The target was the HepT-like domain-containing protein.

Target sequence: MAYRLHNLYCAYEDLFKIVAKFFENRIEDPARFHIELLRRMMISIEGVRPSLVSEESYVYLNELRGFRHVFRHAYTFELDTGKVIVLAEKSLKLREIFRRDLENFKKKLKEMYGKKES

Starting minibinder sequence: QSFRKEAAKLILKIIDNILKGDKKKFEKAIEELRKFLEKNGYKTSDYRSDFISLEDLFDFLVEAEEQ

Here is the predicted structure of the unmutated complex.
């Protein structure tokens, strides 16, 4: 369980890296590159991409990110079983919330790059 | 020129197939994105681990229904 939770955040983070590399590669605003990756995904970039991560998803993603730090200190494998179970339950809620975030991102991205006069 | 427009189309394919749970079309969209990077002068070796992790994310978002 704990090993799966550690890998889970890495998978989300790698999606964020791809989105950043494809949409933010040609942005000339250096202030945005000082914001860490997870928080950058909460920001809508005008004319480039919508936000990917909602505030609701951020709460859970940030907890997973914090767990990854604890897990990476390998000599401290004595994890609180109750806390691990709660985090696993939260990761299932995150899955549902993030699927909704993906729907919203898809819709807004289509609006941004589709043929539309307004 | 239209780099962001093409990237957006490919990202949309990837996301749509995650939401649909269509692994074959998801993998095809990943391959299309990889080829797009090569055509635009990017080394796909720099992104290879990111593409592998996207397949892991797909499995979690879809496969966890059975657990």
């Amino acid at each position: 369980m704990a090993y799966r939770l550690h890998n889970l955040y890495c998978a989300y983070e790698d999606l964020f890296k791809i989105v950043a590399k494809f949409f933010e590669n040609r942005i000339e605003d250096p202030a945005r590159f000082h914001i860490e990756l997870l928080r950058r995904m909460m920001i809508s970039i005008e004319g480039v991409r919508p936000s990917l991560v909602s505030e609701e998803s951020y709460v859970y993603l940030n907890e997973l990110r914090g767990f990854r730090h604890v897990f990476r200190h390998a000599y401290t494998f004595e994890l609180d079983t109750g806390k691990v179970i709660v985090l696993a339950e939260k990761s299932l809620k995150l899955r549902e919330i993030f699927r909704r975030d993906l729907e919203n991102f898809k819709k807004k991205l289509k609006e941004m790059y589709g043929k539309k006069e307004s | 020129q239209s780099f962001r427009k093409e990237a957006a189309k490919l990202i949309l394919k990837i996301i749509d197939n995650i939401l649909k749970g269509d692994k074959k079309k998801f993998e095809k969209a990943i391959e299309e994105l990889r080829k797009f990077l090569e055509k635009n002068g990017y080394k796909t070796s720099d992104y290879r681990s990111d593409f592998i992790s996207l397949e892991d994310l797909f499995d979690f978002l879809v496969e966890a229904e059975e657990q």

All structures and binding effects described here were computed rather than measured, and only experiments could confirm them.

## Step 1: Asp16

The first edit put arginine in place of Asp16, a residue on the binder's first helix that formed a salt bridge with target Lys106. The design ranked about level with the start, and the edit was set aside. Arg16 only grazed Lys106, while binder Glu63 gained a backbone hydrogen bond to target Arg95. The salt bridge appeared dispensable.

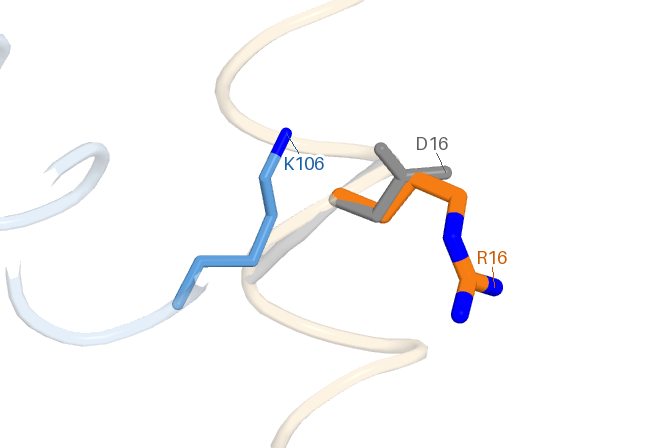
Arginine (orange) in place of binder Asp16 (gray), with target Lys106 in blue. Dashes in these pictures mark polar contacts in a single prediction; the description keeps to bonds found in a majority of the models.

## Step 2: Phe3

Leucine went in place of binder Phe3, which rested on target Phe22 near the start of the first helix. Predicted binding hardly changed. Leu3 had no steady target contact, suggesting that the original ring contributed little.

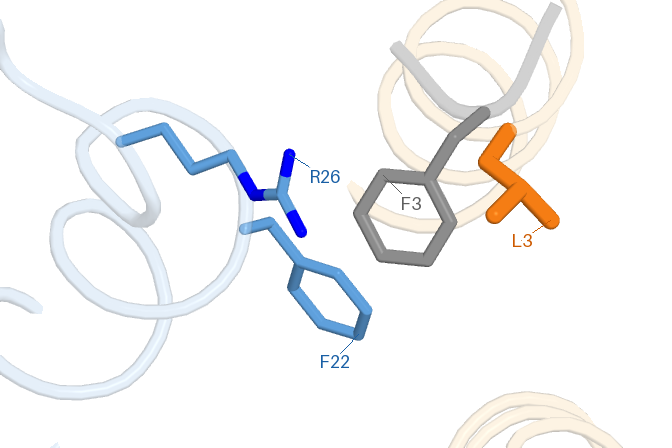
Leucine in place of binder Phe3, with target Phe22 and Arg26.

## Step 3: Leu19

Next came asparagine in place of binder Leu19. This first-helix leucine lay against target Arg99, Leu102, Glu103 and Lys106, with a backbone hydrogen bond to Arg99. The design ranked lower, and the edit was dropped. Asn19 hydrogen-bonded to Glu103 but lost the other contacts. A small polar amide probably could not cover Leu102 and the carbon stems of the surrounding charged side chains.

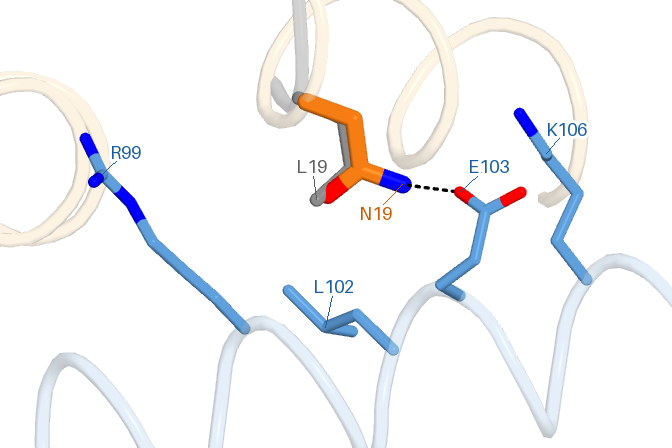
Asparagine in place of binder Leu19, with target Arg99, Leu102, Glu103 and Lys106.

## Step 4: Phe60

On the binder's third helix, tyrosine was tried in place of Phe60, which touched target Leu8 and Arg95. The ranking held steady. Tyr60 still met Leu8 and made a backbone hydrogen bond to Arg95, so the added hydroxyl seemed tolerated but unneeded.

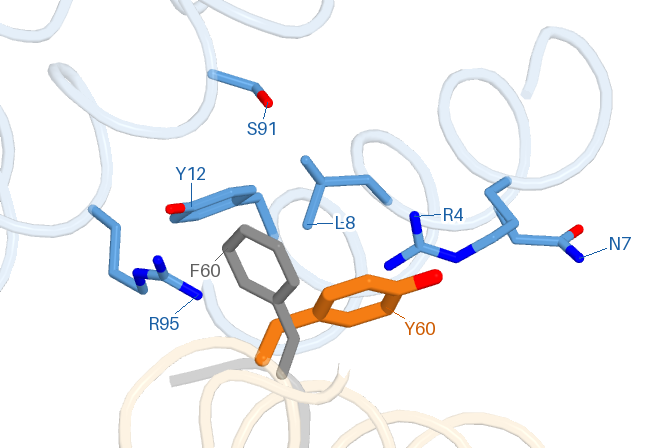
Tyrosine in place of binder Phe60, with target residues including Leu8, Tyr12 and Arg95.

## Step 5: Leu61

Methionine in place of binder Leu61 altered a third-helix contact with target Arg95. The edit was predicted to leave binding much as it was. Met61 reached both Arg95 and target Arg99, but this flexible extension apparently added little.

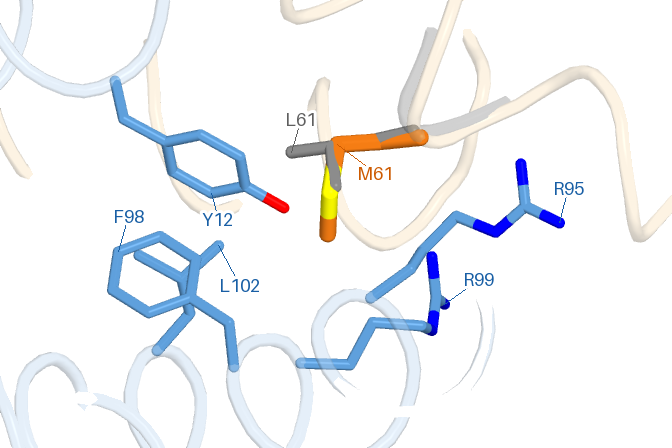
Methionine in place of binder Leu61, with target residues including Arg95, Phe98 and Arg99.

## Step 6: Tyr47

Leucine was placed on the binder's third helix in place of Tyr47, which leaned on target Lys21. The result ranked about the same. Leu47 scarcely reached the lysine, implying that little depended on this contact.

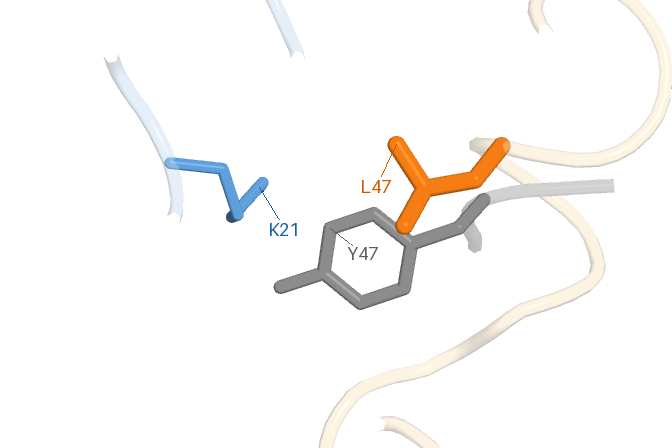
Leucine in place of binder Tyr47, with target Lys21.

## Step 7: Leu33

The binder's second helix received tyrosine in place of Leu33, a neighbour of target Phe22. No appreciable change in binding was predicted. Tyr33 touched target Ile18 as well as Phe22, and binder Phe60 reached target Leu92, but binder Leu37 lost Phe22. The gains and loss may have cancelled.

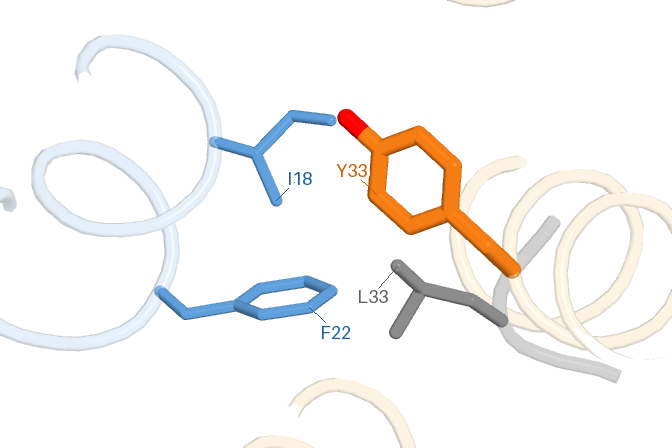
Tyrosine in place of binder Leu33, with target Ile18 and Phe22.

## Step 8: Asp46

Asparagine in place of binder Asp46 removed a third-helix charge that only brushed target Lys21. The design ranked alongside the start, which remained the best design so far. Asn46 made no lasting target contact, although binder Leu61 gained one with target Tyr12. Position 46 was probably too peripheral to matter.

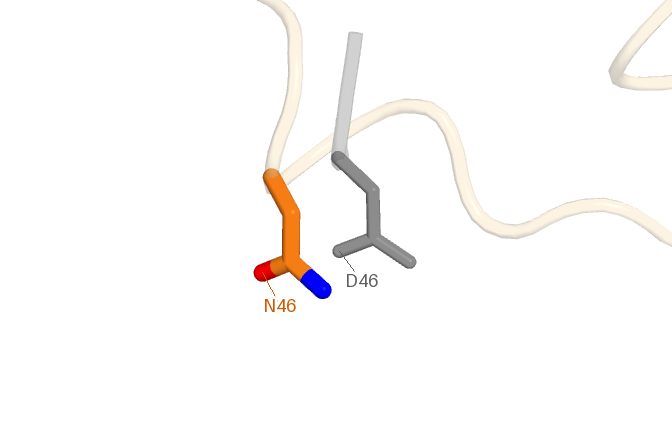
Asparagine in place of binder Asp46, with no target residue near enough to show.

## Step 9: Asp50

Glutamine went in place of binder Asp50, a third-helix residue that touched target Ile18 and sat close to the negative charge of target Asp14. The edit was predicted to improve binding and was carried forward. Gln50 lay against both residues. The likely reason was relief of repulsion, since a neutral amide can sit beside a carboxylate more comfortably than another acid can.

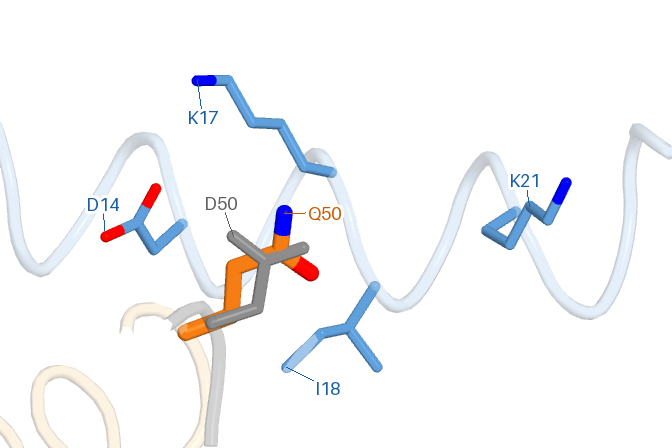
Glutamine in place of binder Asp50, with target Asp14, Lys17, Ile18 and Lys21.

## Step 10: Tyr47

In the Gln50 design, phenylalanine was tried in place of binder Tyr47, still resting on target Lys21. The ranking barely moved. Phe47 kept that contact, and together with the earlier leucine this suggested that neither the hydroxyl nor the ring was essential.

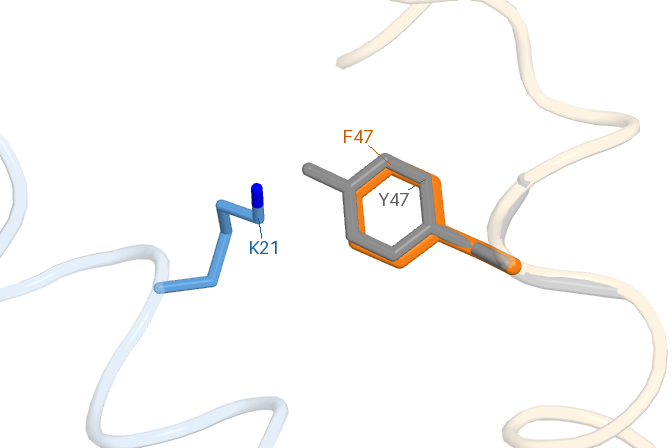
Phenylalanine in place of binder Tyr47, with target Lys21.

## Step 11: Leu12

Glutamate in place of binder Leu12 changed a first-helix residue nestled against target Lys106, Leu109 and Lys110. Predicted binding stayed about the same. Glu12 touched both lysines and formed a salt bridge with Lys110 but lost Leu109, while binder Leu19 lost Lys106. The charge pairing plausibly offset the reduced packing.

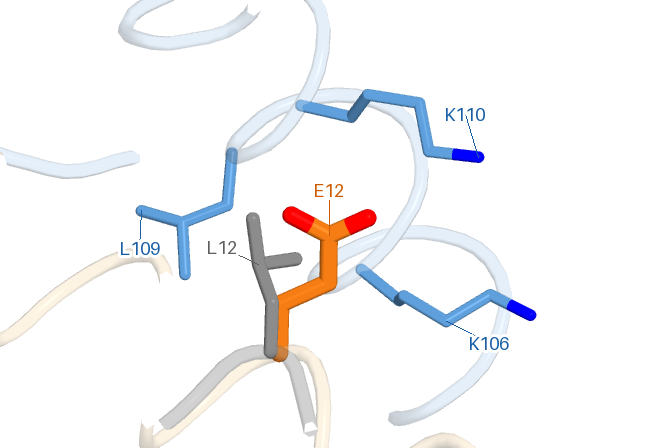
Glutamate in place of binder Leu12, with target Lys106, Leu109 and Lys110.

## Step 12: Leu37

On the binder's second helix, phenylalanine went in place of Leu37, which contacted target Phe22. This ranked level with the best design so far. Phe37 met the same partner, and binder Tyr47 gained a hydrogen bond to target Lys21. Either hydrophobic side chain seemed sufficient here.

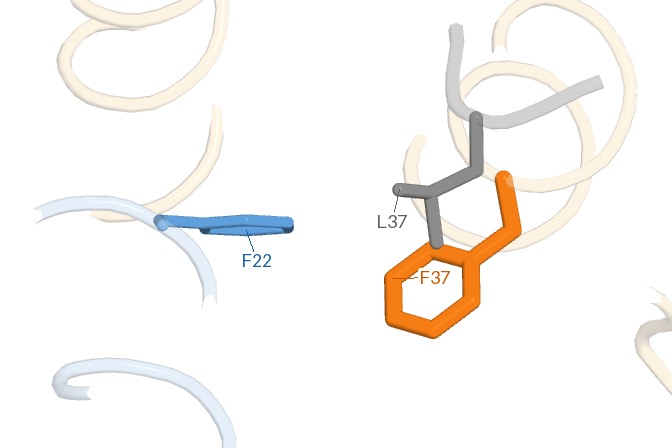
Phenylalanine in place of binder Leu37, with target Phe22.

## Step 13: Ile15

Tryptophan was tried in place of binder Ile15, which pointed from the first helix into target Leu102, Phe105 and Lys106. The edit was predicted to impair binding and was discarded. Trp15 kept those partners and added target Leu15 and Val19, but binder Leu54 lost its contact with Leu15. The bulky ring may have crowded the third helix's packing despite touching more of the target itself.

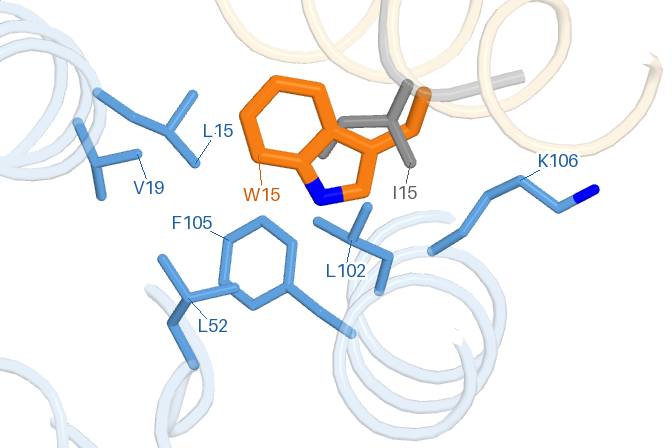
Tryptophan in place of binder Ile15, with target residues including Leu15, Val19, Leu102 and Phe105.

## Step 14: Glu65

Valine in place of binder Glu65 changed a site late in the third helix with no stable target contact. The ranking was essentially unchanged. Val65 found no partner either, which probably explained the result. Elsewhere, binder Tyr42 lost a hydrogen bond to target Asn25.

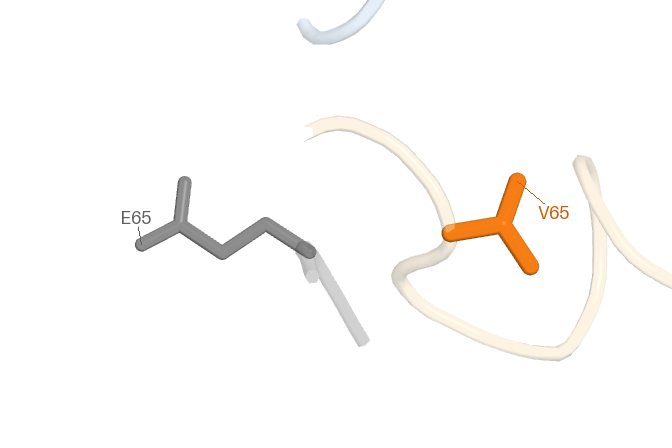
Valine in place of binder Glu65, with the old binder overlaid on the new pose and no target residue near enough to show.

## Step 15: Ala64

Glycine went in place of binder Ala64, a third-helix residue in glancing contact with target Arg95. It was predicted neither to improve nor to impair binding. Gly64 touched Arg95 just as lightly, so the methyl group seemed unimportant.

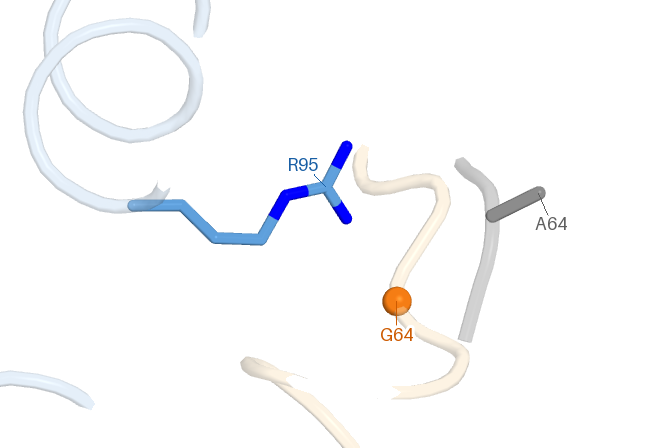
Glycine in place of binder Ala64, with target Arg95 and the old binder overlaid on the new pose.

## Step 16: Ile11

Valine in place of binder Ile11 shortened a first-helix side chain lying on target Phe22 and Phe23. The design ranked about the same, leaving Gln50 as the only edit in the best design so far. Val11 kept both rings and added target Leu109. Binder Tyr42 lost its hydrogen bond to target Asn25 and binder Gln50 lost target Ile18, perhaps balancing that gain.

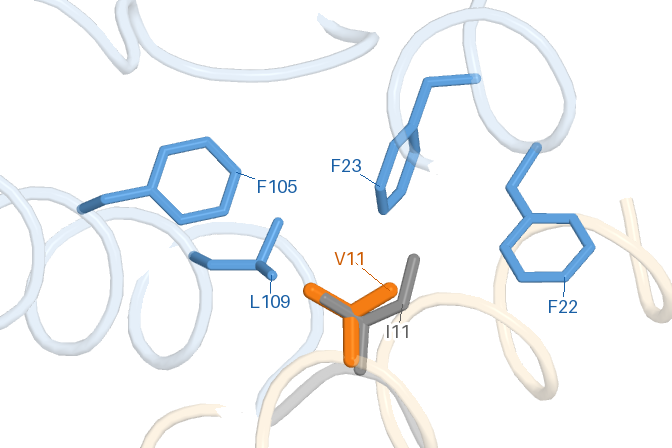
Valine in place of binder Ile11, with target Phe22, Phe23, Phe105 and Leu109.

## Step 17: Leu61

Tyrosine was tried in place of binder Leu61, which now touched target Arg95 and Phe98 and made a backbone hydrogen bond to target Arg99. The design ranked higher, and the edit was kept.

Tyr61 hydrogen-bonded to target Tyr12 and the backbone of Arg95 while lying against Arg95 and Arg99. Methionine had reached both arginines without benefit, so the rigid ring and its hydroxyl probably made the difference.

Shifts elsewhere may also have mattered. Binder Ser49 gained a hydrogen bond to target Asp14, binder Phe60 met Tyr12, and binder Glu63 formed a salt bridge with target Arg4. Binder Leu19 lost its hydrogen bond to Arg99 and its contact with target Lys106, and binder Tyr42 lost its bond to target Asn25.

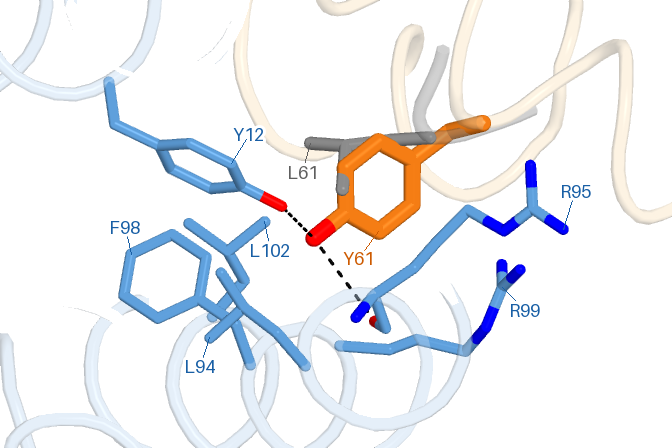
Tyrosine in place of binder Leu61, with target residues including Tyr12, Arg95, Phe98 and Arg99.

## The resulting design

The best design overall carried glutamine in place of Asp50 and tyrosine in place of Leu61. It ranked far higher than the start, and its interface was predicted with confidence.

Final sequence: QSFRKEAAKLILKIIDNILKGDKKKFEKAIEELRKFLEKNGYKTSDYRSQFISLEDLFDFYVEAEEQ

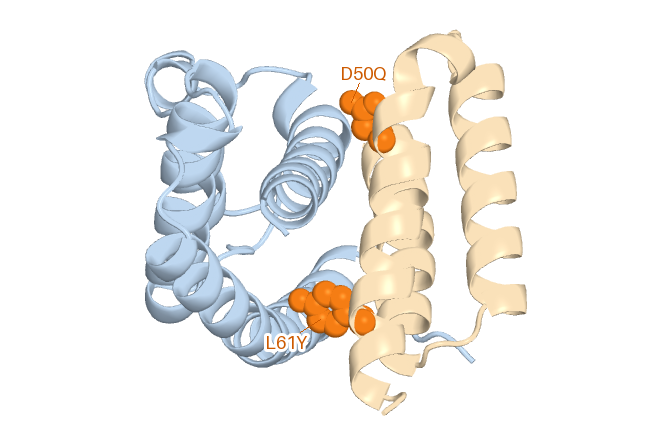
The final complex, with the target pale blue, the binder pale orange, and binder Gln50 and Tyr61 as orange spheres.

The predictions favored a hydrophobic binding face with well-matched polar residues alongside it. On the first helix, binder Ile15 and Leu19 covered the patch around target Leu102, where medium-sized nonpolar side chains appeared to suit best. Binder Ile11, Leu33 and Leu37 gathered around target Phe22 and tolerated the hydrophobic or aromatic alternatives tried. Binder Leu54 and Leu57, never edited, covered target Ile18 and Leu15 respectively.

The predicted gains came from a neutral amide at binder position 50, beside target Asp14, and a hydrogen-bonding aromatic ring at position 61, beside target Tyr12 and Arg95. The predictions argued against a negative charge at binder position 50, a small polar residue at 19, and a side chain as bulky as tryptophan at 15.